Side-chain edits to a minibinder against a PRC-barrel protein

A tyrosine on a loop of the target, a PRC-barrel domain-containing protein from Sporichthya, marks the site examined here. Beside it lie hydrophobic strand residues and a second loop bearing a glutamate and two asparagines. All structures and outcomes below come from prediction, and none has been measured.

Target sequence: MRITDARHRPVVATGSAETVGRVDGFLIEAEAARITGLRIEVDGSSTVLPWDKVGAFGPDAITVTDASVLREPADLAEQRRIDPELDPIGKPAIEETGNNLGTVSDVDFDPATGALRAVITDVYELPADRLLGLGTYAMVFGDMRGLTPA

Starting binder, 67 residues: SEEIRQRLIGILKKQLGRRFAIYIIAEFPLTDEEIKELMEEAKELAKEYSKEELREIFLKFIKKIRQ

A model of the two together, with the target as the first chain:
Amino acid sequence: MRITDARHRPVVATGSAETVGRVDGFLIEAEAARITGLRIEVDGSSTVLPWDKVGAFGPDAITVTDASVLREPADLAEQRRIDPELDPIGKPAIEETGNNLGTVSDVDFDPATGALRAVITDVYELPADRLLGLGTYAMVFGDMRGLTPA
Amino acid sequence: SEEIRQRLIGILKKQLGRRFAIYIIAEFPLTDEEIKELMEEAKELAKEYSKEELREIFLKFIKKIRQ
């Protein structure tokens, strides 16, 4: 599943069928190549949906048991990761050797687990297991020798 | 330029460690002139400070030159 396709997806409480918010971003732990939670917009405010509280990550909606699973950031790491400046879309992809790998256009992930599969640039499809870091400027990758341009 | 960025990354990894180099790459869109200033500062300060002290000094320097 692509994060650009999943953006703005409604979050629905299963008991009420009520929309409680919409996906506004993805909390990425780069060293683990994993989505650890979602930034959810609720009436102009941002909250955290922890990945372990996602019921189903469906094509039309994300399900939760009820609105109370949405919470404030639990620690400083989550406070950093909800920052919109950490959105990977539009960032340079840079190899740790300094080589430019293109501009990030999308990220592919497994909706069952939150594991990242690939980072898509205008030049390459980068394997997510090569991801080393994500900052306010760029995504950083390990050795990409043998990659084929997308 | 990629060549000048590659030289900076090599110096940062050797002097300050791989994780710090990754952090600098990920956080800062450094210009060629900023990279040259940072490399020159790194050589002078590496003579007198520990790695931890040097990381803090470089972060302050980067923030100063980018203001």

Binder helix 1 lies along the target loop from E96 to N100, while helix 2 covers target I94, L132 and V140 and ends against the loop holding Y137. Every edit is to the binder, and each candidate is compared with the baseline, the best design so far.

1. A26Y is strongly disfavored by the calculation. A26, late in helix 2, forms backbone-to-backbone hydrogen bonds with target T136, Y137 and A138, and with tyrosine there is no reliable model of the complex. Such close backbone pairing probably leaves no room for a ring.

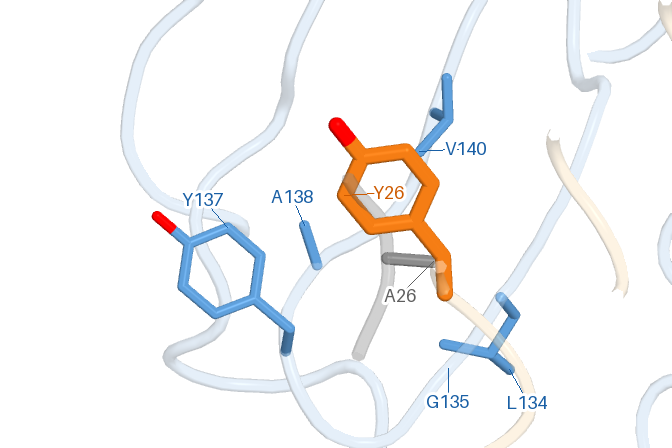
A26Y beside target L134, G135, Y137, A138 and V140, with the old side chain gray, the new one orange and target residues blue. Only one of the repeated predictions is pictured each time, with dashes for its possible hydrogen bonds; the text counts only contacts that most of the models share.

2. The calculation strongly disfavors E27L. At the end of helix 2, E27 forms a salt bridge with target R80, rests on G135 and hydrogen-bonds with T136. Leucine offers neither charge nor side-chain hydrogen bonds, which may explain why no convincing pose emerges.

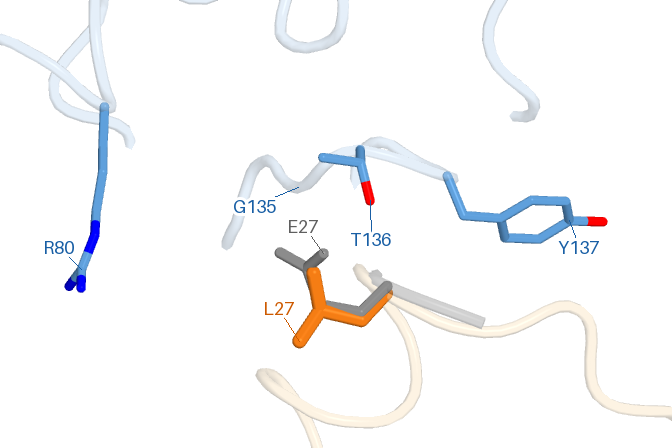
E27L with target R80, G135, T136 and Y137.

3. P29K is favored and becomes the baseline. In the loop after helix 2, lysine lies against target Y137 as proline did, while binder E27 loses a hydrogen bond to the backbone of target T136. These contacts do not explain the gain, though a freer loop or added positive charge might.

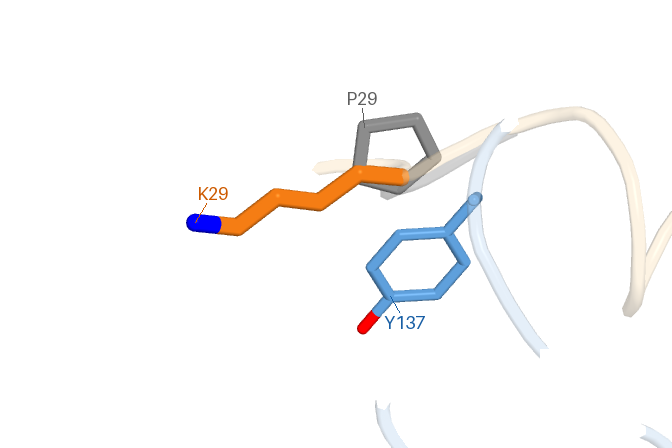
P29K next to target Y137.

4. E2D makes no appreciable difference, and the baseline stands. Near the start of helix 1, E2 leans on target N99 and hydrogen-bonds to the backbone of N100. The shorter aspartate only grazes G98 and N100, suggesting that the glutamate's contacts contribute little.

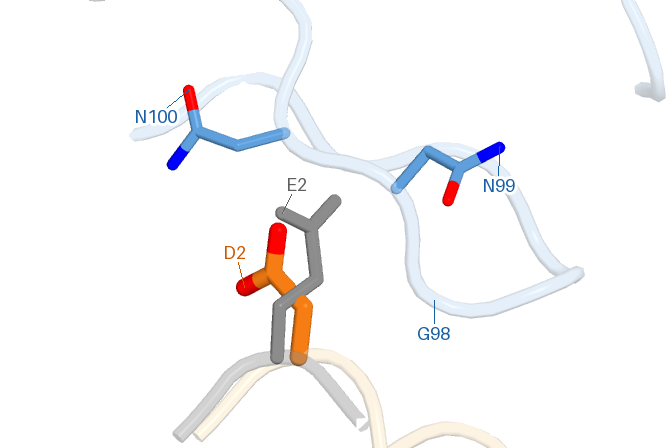
E2D with target G98, N99 and N100.

5. I9E is disfavored by the calculation. I9 in helix 1 brushes target E96, T97 and G98, whereas glutamate makes no lasting contact. Binder E2 and Q6 lose their hydrogen bonds to the same loop, and new contacts from binder E27 and I35 do not compensate. Repulsion from target E96 may displace the helix.

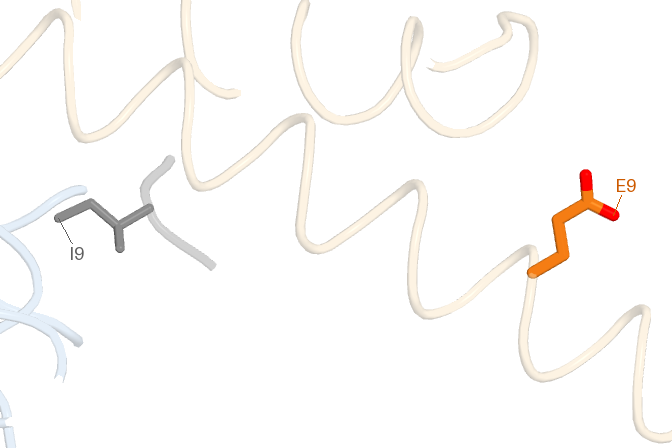
I9E, with the old binder laid onto the new pose and no target residue close enough to draw.

6. E2Y+K13S+E27N is disfavored. Y2 lies against target G98 and N99, but S13 gives up the salt bridge, hydrogen bond and packing that lysine in helix 1 made with target E96. N27 still hydrogen-bonds with target T136 but loses the salt bridge to R80, and binder Q6 releases its contacts. The missing charge pairs are plausible causes, although the edits cannot be separated.

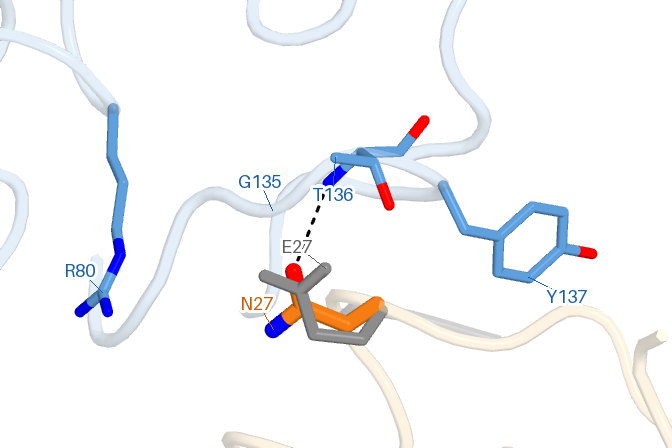
E27N with target R80, G135, T136 and Y137.

7. For I25F+A26Y, the calculation is strongly unfavorable. I25 in helix 2 sits against target I94, E96 and V140, next to the backbone pairing of binder A26, and the candidate with two aromatic rings has no dependable pose. A26Y has this effect alone, so little can be concluded about phenylalanine.

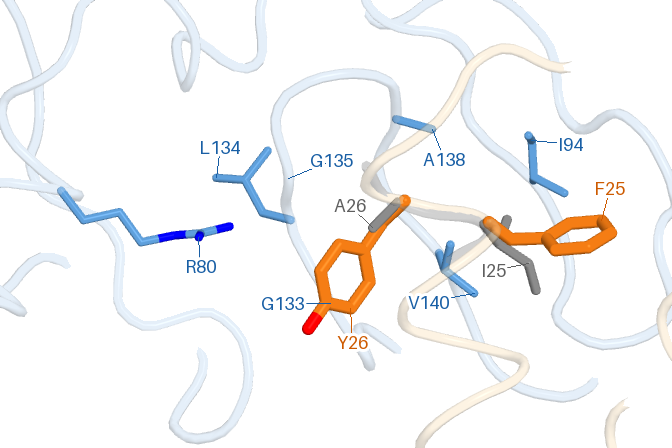
I25F+A26Y among target R80, I94, G133, L134, G135, A138 and V140.

8. I25V+K29H is neither favored nor disfavored, and is not retained. Valine keeps the hydrophobic contacts with target I94 and V140 but no longer reaches E96, and histidine takes over the contact with Y137. Binder R5 and I9 settle against target I94 and E96, respectively. A smaller branched side chain appears acceptable at position 25, at least in this pairing.

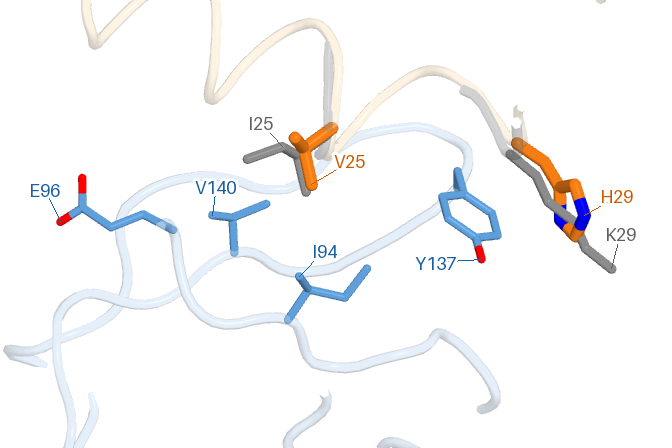
I25V+K29H with target I94, E96, Y137 and V140.

9. The calculation strongly disfavors E2Y+I9Y+F28L. Y2 rests on target I94 and N100, Y9 packs and hydrogen-bonds with E96, and loop residue L28 only skims Y137, as phenylalanine did. Meanwhile binder K13 loses its packing and backbone hydrogen bond at target E96, and binder Q6 its hydrogen bond to target N99. The tyrosines may gain contacts by displacing more useful ones, but no single edit can be blamed.

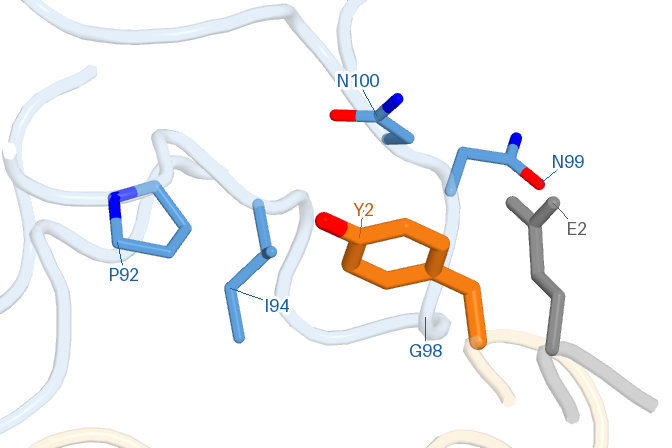
E2Y with target P92, I94, G98, N99 and N100.

10. E2S+A26V+F28N is also strongly disfavored, and no trustworthy pose is found. In the baseline, the contacts of E2 seem dispensable and F28 hardly meets target Y137. Suspicion therefore falls on valine, whose branching could crowd the backbone pairing at position 26, although asparagine could also disturb the binder's fold.

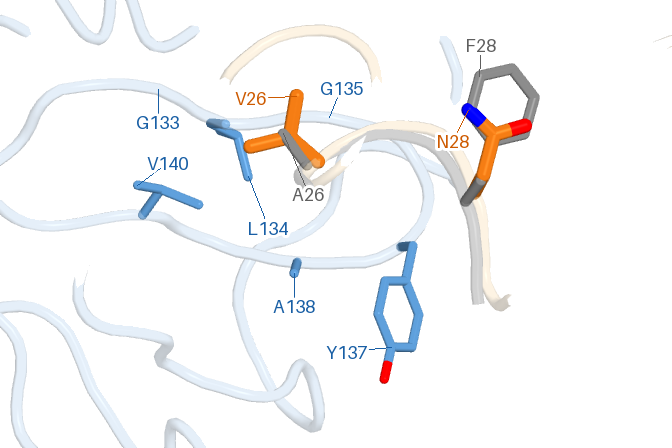
A26V+F28N with target G133, L134, G135, Y137, A138 and V140.

11. I25F+E27V is strongly disfavored by the calculation. The complex cannot be modelled with confidence. Like leucine, valine at position 27 cannot pair with target R80 or offer a side-chain hydrogen bond to T136. That loss could suffice, leaving the effect of a ring against target I94 and V140 unresolved.

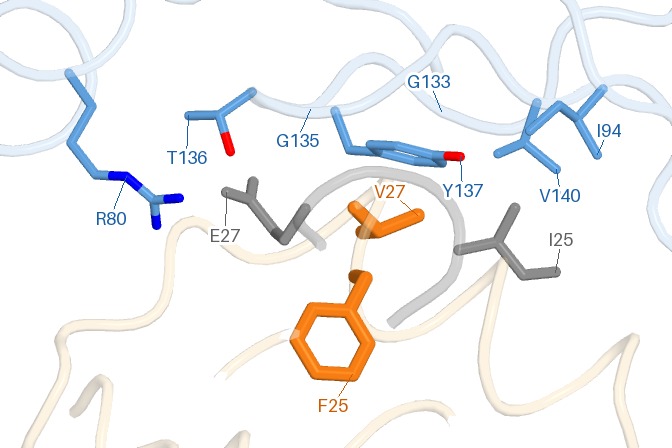
I25F+E27V with target R80, I94, G133, G135, T136, Y137 and V140.

12. The calculation weighs heavily against E2R+K13L+I22Q. Leucine removes the charge that pairs with target E96, glutamine puts a polar group where I22 of helix 2 covers target L132 and V140, and arginine reverses the charge beside N100. No credible pose results, and the share of each edit is unknown.

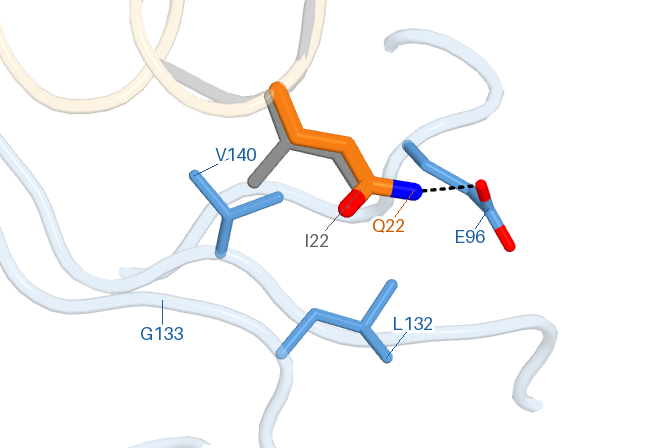
I22Q with target E96, L132, G133 and V140.

13. Q6K+E41K is favored, and both edits enter the baseline. In helix 1, K6 preserves glutamine's contact with target G98 and hydrogen bond to N99, and also lays its long side chain against N99. Binder E27 regains its bond to the backbone of target T136. Position 41 in helix 3 stays clear of the target. Both edits add positive charge, which may suit this acidic protein, but neither is tested alone.

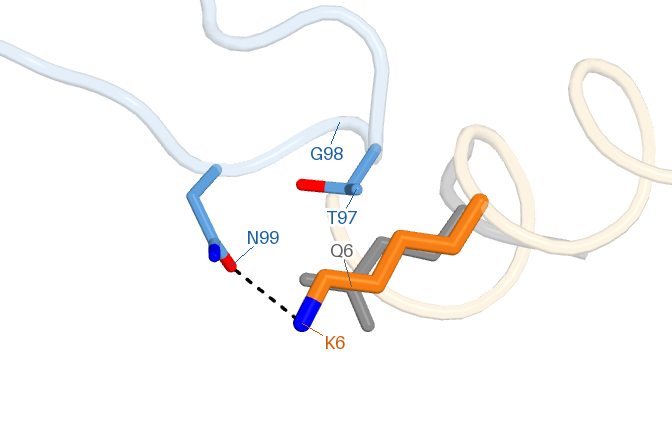
Q6K with target T97, G98 and N99.

14. K29R leaves the prediction essentially unchanged, so lysine stays. Arginine lies against target Y137 just as lysine does. Together with the histidine variant, this suggests that the position accepts several polar side chains able to rest on the ring.

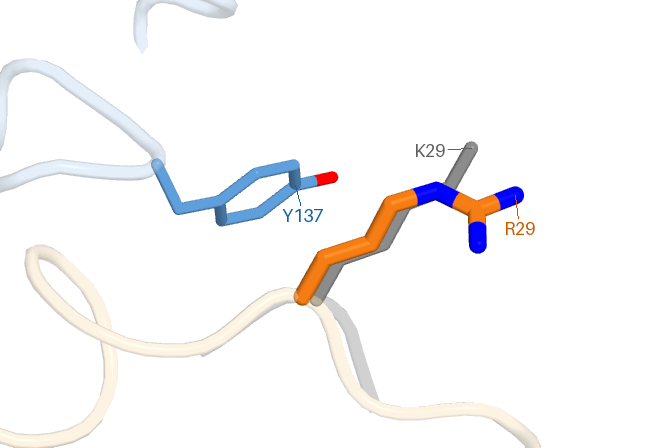
K29R next to target Y137.

15. The calculation favors F58M, which is carried forward. Neither side chain at this helix 4 position makes sustained contact with the target, so the interface offers no explanation. Flexible methionine might alter how the binder's own helices fit together.

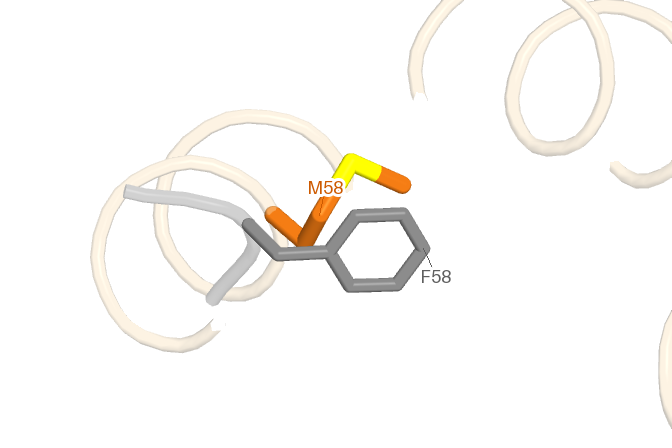
F58M, with no target residue close enough to draw.

16. I22S is strongly disfavored. Isoleucine covers target L132 and V140, whereas serine makes only glancing contact with these and E96. Binder E2, R5 and K6 also lose contacts along target G98 to N100. A small polar side chain probably leaves the hydrophobic patch poorly filled and loosens the seating of helix 1 as well.

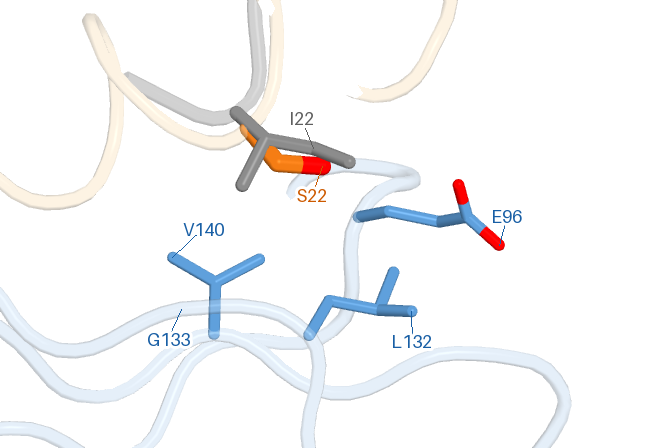
I22S with target E96, L132, G133 and V140.

17. E40K+L54G+R66L is favored by the calculation and becomes the baseline. Position 40 in helix 3 and positions 54 and 66 in helix 4 have no persistent target contact before or after. The only interface gain, binder E2 against target N99, hardly accounts for the result, and no edit can be credited individually.

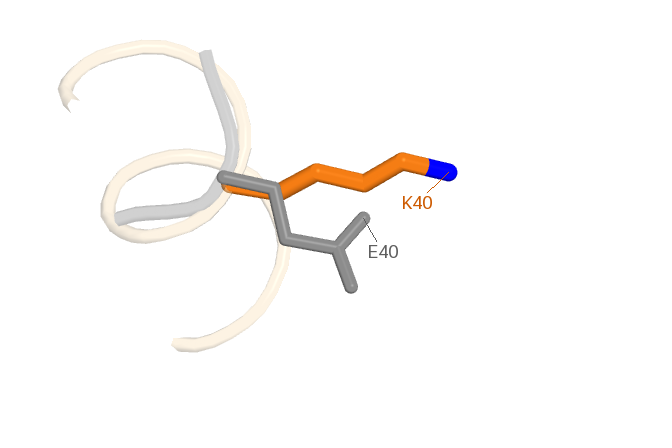
E40K, with no target residue close enough to draw.

18. K13D+I22V+A26T is strongly disfavored. D13 loses contact with target E96, which it would be expected to repel, and V22 keeps V140 but gives up L132. T26 presses against target G133 and V140 and retains backbone bonds with Y137 and A138, but not T136. Binder I25 and E27 also shed contacts. Charge reversal, reduced packing and crowding may all contribute.

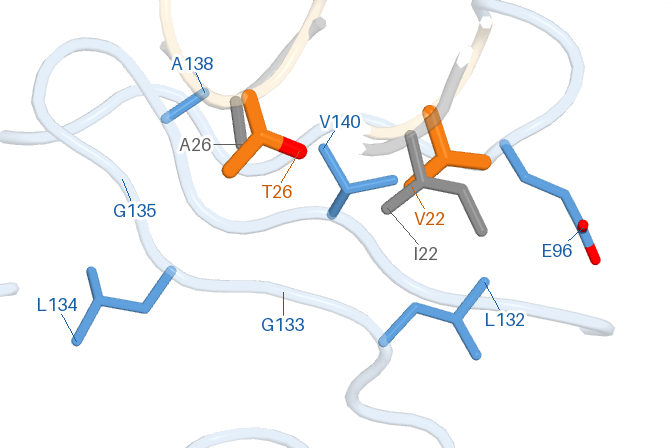
I22V+A26T with target E96, L132, G133, L134, G135, A138 and V140.

The best design overall is candidate 17, which carries Q6K+P29K+E40K+E41K+L54G+F58M+R66L. The calculation strongly favors it over the starting binder and models its interface with confidence.

Final binder: SEEIRKRLIGILKKQLGRRFAIYIIAEFKLTDEEIKELMKKAKELAKEYSKEEGREIMLKFIKKILQ

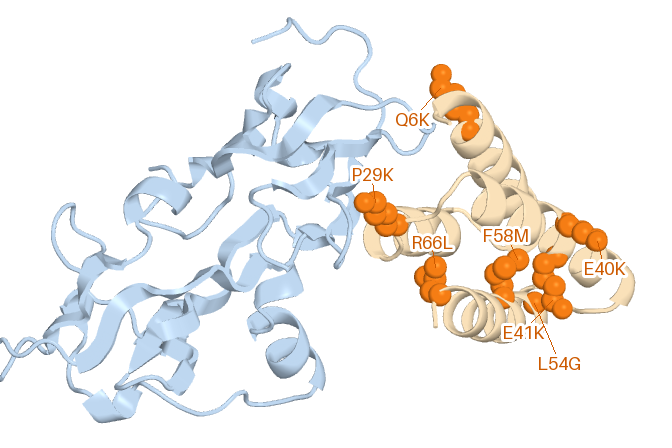
The final complex, with the target pale blue, the binder pale orange and side chains that differ from the start as orange spheres.

The predictions favor a binder whose helix 2 carries the interface. Position 22 calls for a substantial hydrophobic side chain over target L132 and V140, and position 25 for isoleucine or possibly valine against I94 and V140. Alanine suits position 26, where the backbone pairs with target T136 to A138, and glutamate suits position 27, facing R80 and T136. Binder R18 and R19 form salt bridges with target E96 and E31 in the final model but are never varied.

Around this core, the favored design has K13 opposite target E96, K6 along G98 and N99, and K29 against Y137, where arginine does about as well. The predictions argue against bulk at position 26, hydrophobic replacements at 27, small polar residues at 22 and acidic residues near target E96. Loss of the charge at position 13 also looks unfavorable, though it is seen only alongside other edits. Helices 3 and 4 offer further predicted gains, for reasons the contacts do not reveal.